Reshaping an antibody interface against a UPF0102 protein

The target was the UPF0102 protein DJ90_6574 from Bacillota. Its binding site centered on a helical surface bearing both charged and nonpolar side chains, flanked by strands and loops.

Target sequence: MRGDERKARGREAEQAAGDYLNTLGYTILKRNWRCRSGELDLIAKDGHTIVIVEVRSRSHRAAAFGTPAESITPRKIKQVRDTAAVYLHQTGQTLADVRFDVVAVTYGPEDKPTVEHIKNAF

Starting antibody Fv: VH: QVQLVQSGAEVKKPGSSVKVSCKASGYTSPFSYIHWVRQAPGQGLEWMGEILLIFGATDYNQRFKGRVTITADESTSTAYMELSSLRSEDTAVYYCARKGLPDPFAFDIWGQGTLVTVSS VL: DIVMTQTPLSLSVTPGQPASISCRSSQSMLDSDGYIYRHWYLQKPGQSPQLLIYEVSNRASGVPDRFSGSGSGTDFTLKISRVEAEDVGVYYCMQDIDHPITFGQGTKLEIK

The two are predicted to dock like this:
Amino acid sequence: MRGDERKARGREAEQAAGDYLNTLGYTILKRNWRCRSGELDLIAKDGHTIVIVEVRSRSHRAAAFGTPAESITPRKIKQVRDTAAVYLHQTGQTLADVRFDVVAVTYGPEDKPTVEHIKNAF
Amino acid sequence: QVQLVQSGAEVKKPGSSVKVSCKASGYTSPFSYIHWVRQAPGQGLEWMGEILLIFGATDYNQRFKGRVTITADESTSTAYMELSSLRSEDTAVYYCARKGLPDPFAFDIWGQGTLVTVSS
Amino acid sequence: DIVMTQTPLSLSVTPGQPASISCRSSQSMLDSDGYIYRHWYLQKPGQSPQLLIYEVSNRASGVPDRFSGSGSGTDFTLKISRVEAEDVGVYYCMQDIDHPITFGQGTKLEIK
């Protein structure tokens, strides 16, 4: 898969994750928010809770090898937490309740994605 | 403006535990880290671990994994480092230090140090 | 673990003369964000360490401009253009690219 196609599949997965979260009543606050510490795929709000969402896109075959949470490295987890802390600092949200979720978007042979949502993934 | 004030010196026996406190006086951003660094007599600096205050997230030097626990209490602006199963080579001055996030991304404020002596 | 190697380990300097301390890391690692997390600390006799230089070349607040840092890749240098009596102590380089965070062995600076 070329880099352009991988980026396009990643953008499709992020859109699918956002659409899914909207169906749950979440409000999407930011997409692909970036600072020196890294990037947050989606920042959403579930009631009063700020939800930092890591979006994973993978093939149906890859999904058979583990859970989405098991595929995220400790280094990535630290990067996401650091980046979230910067976001909250810059937006003045010192007392926010914060949750870290994973949304896995799995593409089958028919290119129709399935969505798995893991709350409090880390 | 911010100062980190640590608990007083301790003398411990091998096999016991020690818990050192690090209290922030003045405003401490919840977006900061507190790190723990120790220094054995006449030796250099050795990093032990960290806690990101807003999330309570910790990471430890693998050398100490299983013996070090770092915690923080937001209500008292105090971080703690507990070292268990003490040995004589754990005799050191233990420092807490703040790492700002995002700036400066370095240890810009240090506590005064706590001498822990482990002897039989 | 990234090993930080300082040279020299001891330095005796006549007041007013320059000093230079080198620090070499066992790996040339830039963070993915392009920042270089290489820092210098001074521990004066009987005191806690204090930040001198962060991210290679930025002076910490209150640090005199006679202190400067430079370097790239694996090689970093702290320079003091004119050593003063208050500069006595042990200088440590540090990396914060990869855990565990590691320090150099220290360079003791004394006045001749």

Residues are numbered sequentially along each chain, not by an antibody convention. All structures were computed, and every change in binding was a prediction rather than a measurement.

The first variant carried light-chain A60Y, at a CDR-L2 position with no lasting target contact. The swap was predicted to strengthen binding and entered the working design, the base for subsequent swaps. The tyrosine made no steady contact either. Heavy-chain P102 newly rested against target V86, but the contacts offered no direct explanation for the gain.

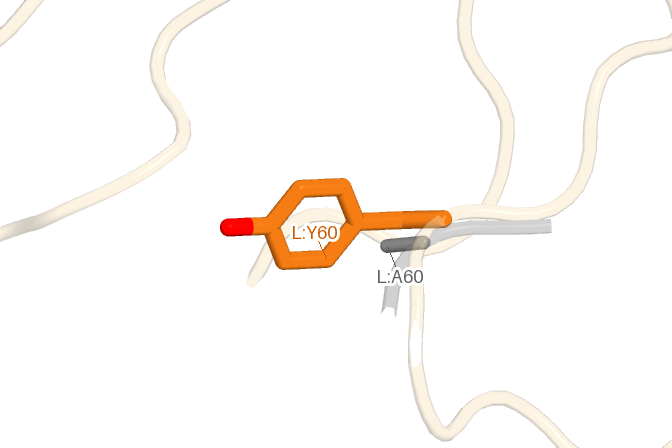
Light-chain A60Y is shown with the old side chain gray and the new one orange; target residues, blue in close-ups, are too distant to appear. Dashes in these pictures mark polar contacts in a single prediction; the text counts only contacts that most of the models share.

Heavy-chain F31Y was then paired with light-chain S32F. The CDR-H1 phenylalanine lay against target A85, L88, H89 and T94, while the CDR-L1 serine grazed target Q79. Together the swaps were expected to reduce affinity, and both were dropped. The tyrosine kept the same neighbors, the new phenylalanine found no steady partner, and heavy-chain P102 left target V86. Either an added hydroxyl or extra bulk might have been responsible.

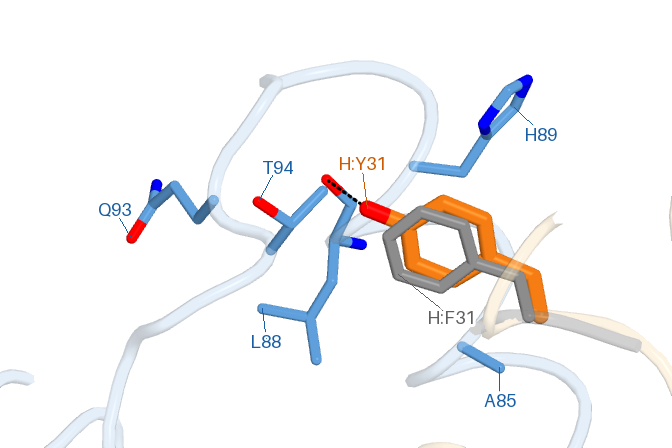
Heavy-chain F31Y is shown with target A85, L88, H89, Q93 and T94.

In CDR-L3, light-chain H99N replaced a histidine that packed against target K78. This variant was expected to enhance affinity and became the working design. The asparagine only brushed the lysine, so a smaller polar side chain may simply have fitted more comfortably beside that charge.

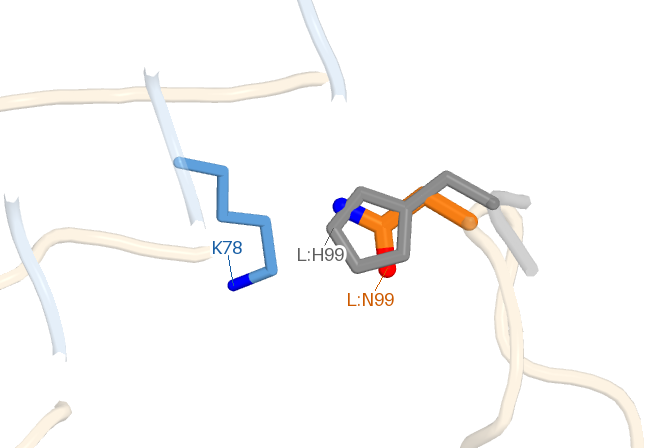
Light-chain H99N is shown beside target K78.

Heavy-chain F55E put a carboxylate in place of a CDR-H2 ring nestled among target R81, A84, A85, L88, V98 and F100. Binding was predicted to weaken greatly, and the phenylalanine stayed. The complex could not be modelled with confidence, leaving the new contacts unknown. A charged group was probably a poor substitute in this largely nonpolar pocket.

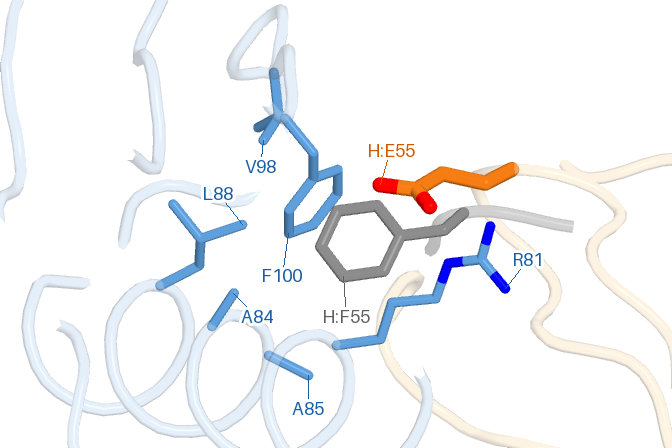
Heavy-chain F55E, laid onto the earlier design's pose, is shown among target R81, A84, A85, L88, V98 and F100.

The next variant combined heavy-chain G100Y in CDR-H3 with light-chain D33N in CDR-L1. The glycine had no steady target contact, and the aspartate only skimmed target R36. The pair was predicted to strengthen binding, and both swaps were kept. The tyrosine hydrogen-bonded to target H89. The asparagine hydrogen-bonded to target R34 and the backbone of C35, and packed against R34 and G38. Heavy-chain L101 and F105 gained contacts with target D82 and S37, respectively, and heavy-chain P102 moved from target V86 to H89, while light-chain Y37 lost its hydrogen bond to target R36. The broader interface plausibly helped, though this variant alone could not separate the two swaps.

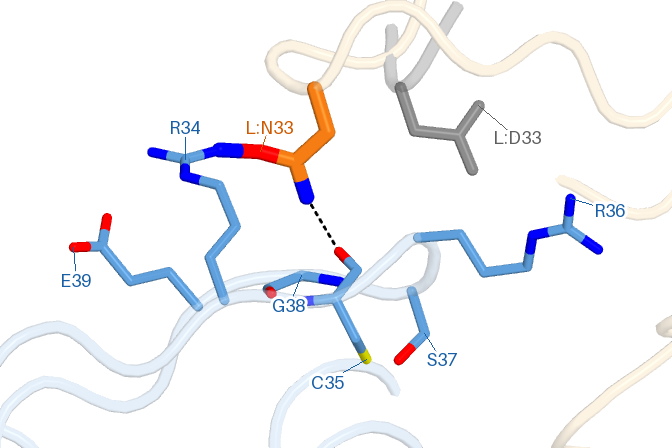
Light-chain D33N is shown with target residues R34 through E39.

Light-chain R38L removed a CDR-L1 charge that had no regular partner on the target. Predicted affinity was essentially unchanged, so the arginine remained. The leucine also made no lasting contact, consistent with a position outside the interface.

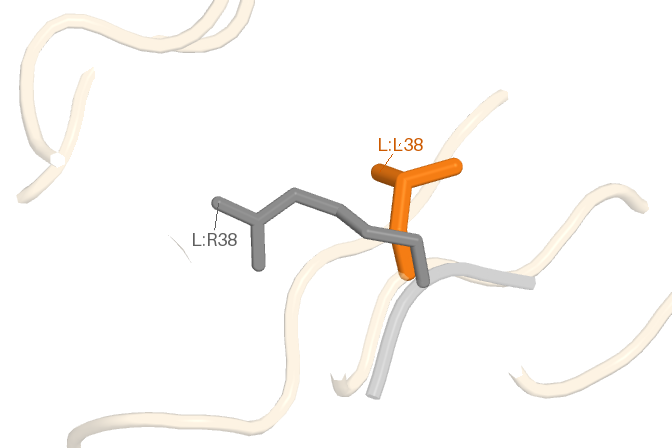
Light-chain R38L is shown with no target residue near enough to draw.

Heavy-chain F105R exchanged a CDR-H3 ring that rested on target S37 and D82. The swap was expected to enhance affinity and joined the working design. The arginine itself held no steady target contact, but heavy-chain P104 now packed against target R36, and light-chain Y37 regained its hydrogen bond there. Heavy-chain K99 also no longer sat close to the like-charged target K78. These indirect changes may have outweighed the loss of a salt bridge from heavy-chain D103 to target R36 and a hydrogen bond from light-chain N33 to target R34.

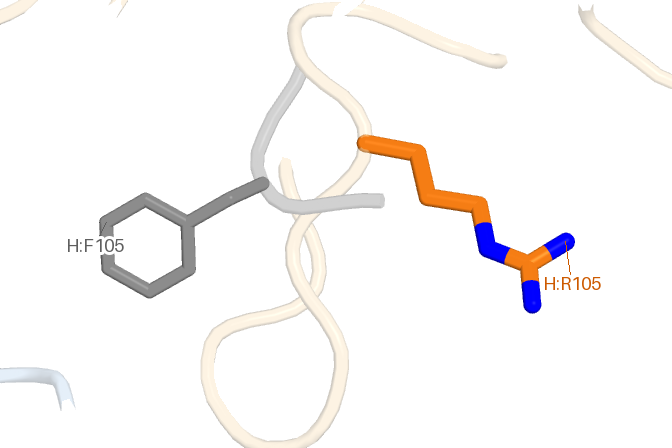
Heavy-chain F105R is shown with the old binder laid onto the new pose and no target residue within drawing range.

Heavy-chain L101Y and light-chain N33Q were introduced together. The CDR-H3 leucine touched target D82, while the asparagine hydrogen-bonded to the backbone of target C35 and R36 and packed against R36. This combination was predicted to weaken binding sharply and was discarded. The glutamine preserved the asparagine's contacts, and the tyrosine hydrogen-bonded to target D82 and reached V86. Heavy-chain D103 recovered its salt bridge, but heavy-chain P104 left target R36 and heavy-chain K99 again approached target K78. An unfavorable rearrangement of CDR-H3 was one possible cause, although neither swap was tested alone.

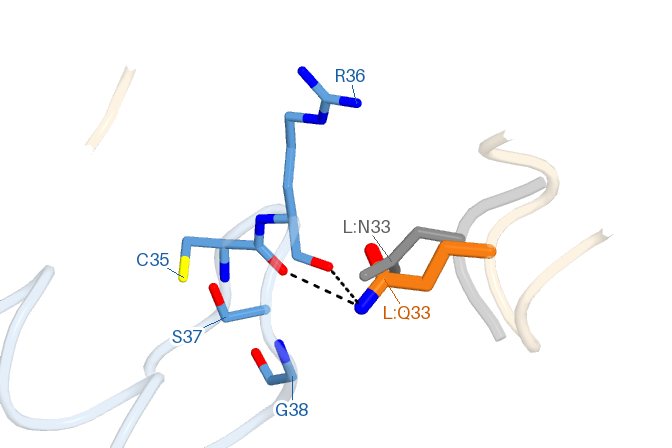
Light-chain N33Q is shown with target C35, R36, S37 and G38.

Light-chain N33D restored the original aspartate where the asparagine had bonded to the backbone of target C35 and R36. Affinity was expected to stay about level, and the asparagine was retained. The aspartate formed a salt bridge with target R36, apparently an even trade. This suggested that heavy-chain G100Y had supplied the earlier paired gain, though CDR-H3 had changed in the meantime.

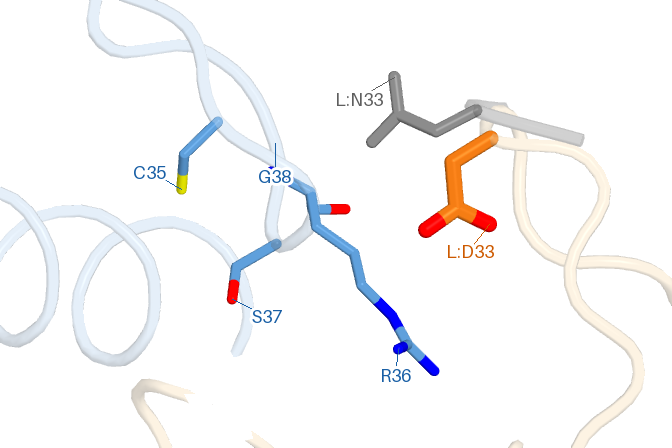
Light-chain N33D is shown beside target C35, R36, S37 and G38.

Heavy-chain F55E was tried again in the updated working design, where the ring still contacted target R81, A84, A85, L88, V98 and F100. It was expected to reduce affinity severely and was rejected. Here the glutamate formed a salt bridge with target R81 and touched F100, but the other pocket contacts vanished, as did the packing of heavy-chain L52 against target R81. An ion pair apparently could not repay the loss of buried nonpolar surface.

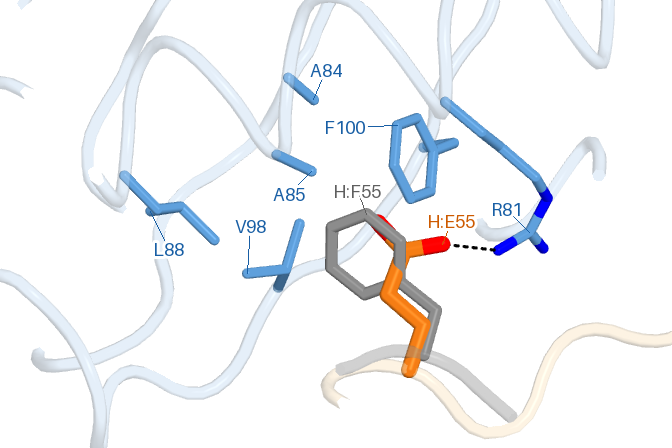
Heavy-chain F55E is shown with target R81, A84, A85, L88, V98 and F100.

Two light-chain swaps followed, S32K and I97V, at residues that lightly touched target Q79 and R75, respectively. Binding was predicted to change little, and neither was adopted. The lysine hydrogen-bonded to target Q79, while the shorter CDR-L3 valine made no steady contact. Both effects may have been minor, or they may have cancelled.

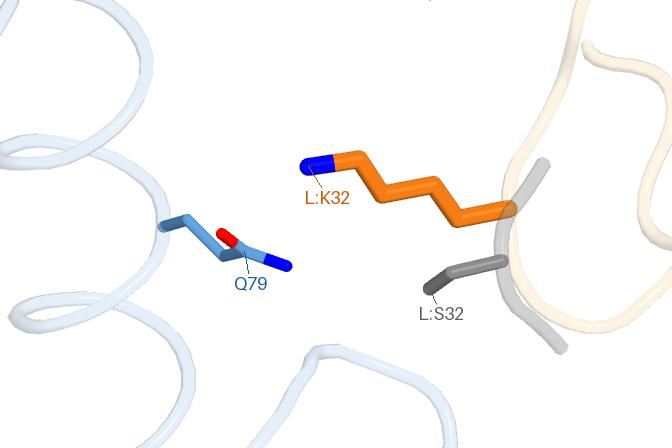
Light-chain S32K is shown next to target Q79.

Heavy-chain E50V and light-chain N99P altered two neighbors of target K78: the CDR-H2 glutamate formed a salt bridge with it, and the asparagine packed against it. The pair was predicted to weaken binding substantially and was set aside. Neither new residue kept steady target contact, the antibody shifted position, and heavy-chain Y33 lost its hydrogen bond to the same lysine. Dismantling this polar network probably caused the loss, though each swap's share was unresolved.

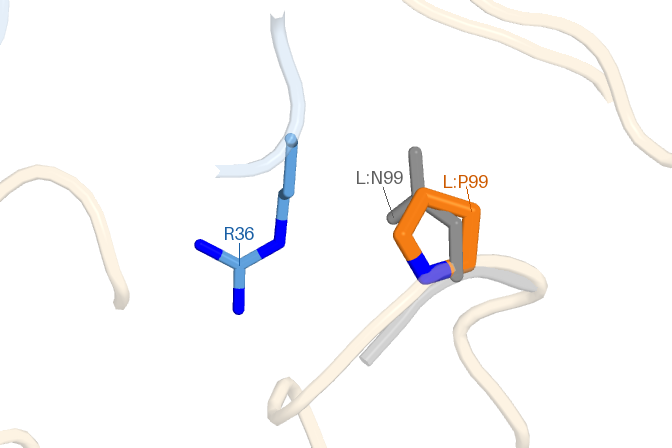
Light-chain N99P is shown with target R36, the old binder laid onto the new pose.

Light-chain D98Y replaced a CDR-L3 aspartate that by then only just reached target R75. No appreciable change in affinity was expected, and the working design stood. The tyrosine lay against that arginine, which also gained a hydrogen bond from the backbone of light-chain I97. These contacts may merely have offset the lost charge attraction.

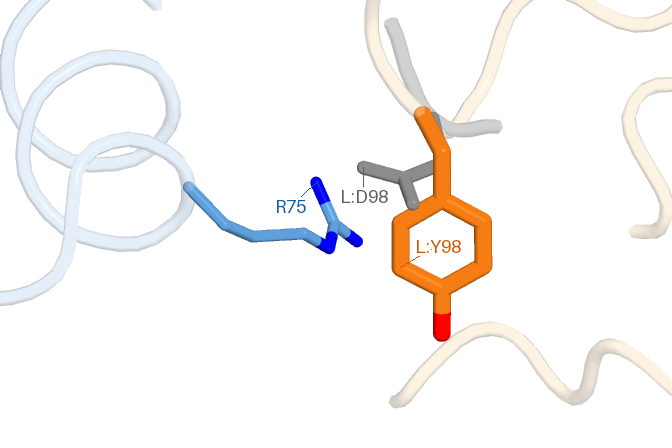
Light-chain D98Y is shown beside target R75.

Another variant joined heavy-chain L52D with light-chain Y37P. The CDR-H2 leucine leaned on target R81, and the CDR-L1 tyrosine both packed against and hydrogen-bonded to target R36. The swaps were expected to reduce affinity greatly, and neither was kept. The aspartate sat near the likewise negative target D82, and the proline made no lasting contact. Heavy-chain K99 and R105 approached the positive target K78 and R36, respectively. Heavy-chain Y33 traded its hydrogen bond to target K78 for packing, and heavy-chain P104 left target R36. Repulsion and lost contacts could both have contributed.

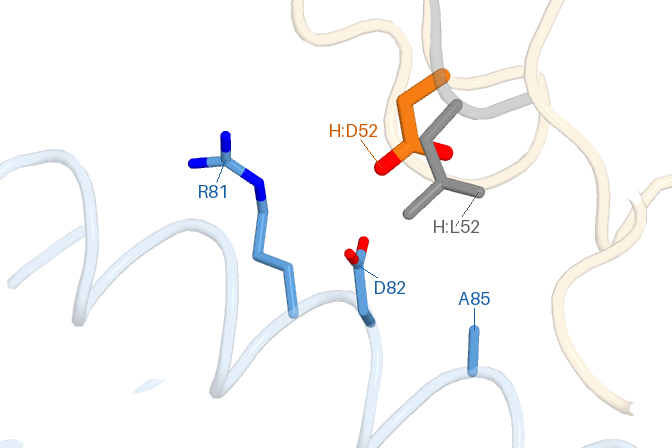
Heavy-chain L52D is shown with target R81, D82 and A85.

Light-chain N33Y placed a ring where the asparagine had engaged the backbone of target C35 and R36. Predicted binding remained about the same, and the swap was not carried forward. The tyrosine gave up those hydrogen bonds and rested on target G38, suggesting that this position could meet the target in several comparable ways.

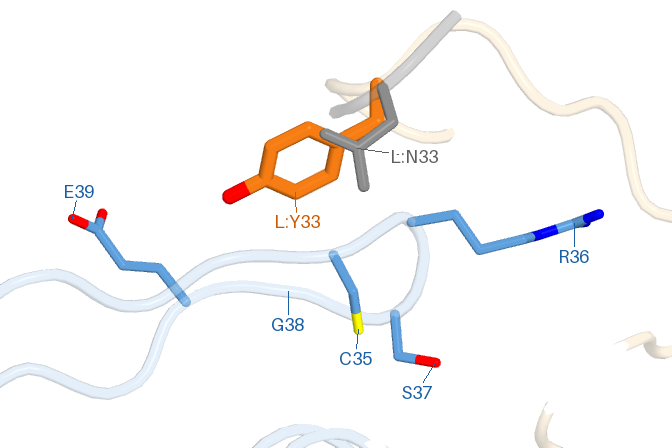
Light-chain N33Y is shown with target residues C35 through E39.

The best design overall carried heavy-chain G100Y and F105R with light-chain D33N, A60Y and H99N. It was predicted to bind far more strongly than the starting antibody, and its interface was modelled with confidence.

Final sequence: VH: QVQLVQSGAEVKKPGSSVKVSCKASGYTSPFSYIHWVRQAPGQGLEWMGEILLIFGATDYNQRFKGRVTITADESTSTAYMELSSLRSEDTAVYYCARKYLPDPRAFDIWGQGTLVTVSS VL: DIVMTQTPLSLSVTPGQPASISCRSSQSMLDSNGYIYRHWYLQKPGQSPQLLIYEVSNRYSGVPDRFSGSGSGTDFTLKISRVEAEDVGVYYCMQDIDNPITFGQGTKLEIK

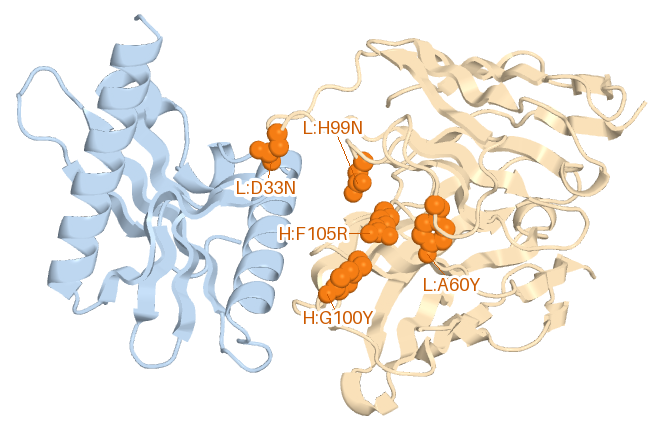
The whole final complex is shown with the target pale blue, the binder pale orange and the side chains that differ from the start as orange spheres.

Against this target, the predictions favored an aromatic anchor at heavy-chain F55, in the pocket around target A84, L88, V98 and F100, with nonpolar support from heavy-chain F31 and L52. Around target K78, they favored an acid at heavy-chain E50, a hydrogen-bonding partner at heavy-chain Y33 and a small amide at light-chain N99. In CDR-H3, the preferred combination had heavy-chain Y100 reaching target H89, leucine at position 101 and arginine at 105. Target R36 was met by light-chain tyrosines Y35 and Y37 and the acidic E55, while light-chain position 33 accepted asparagine, aspartate or tyrosine. The predictions argued most clearly against an acid at the aromatic anchor. With less certainty, because those swaps came in pairs, they also disfavored stripping partners from target K78 or R36 and bringing like charges together across the interface.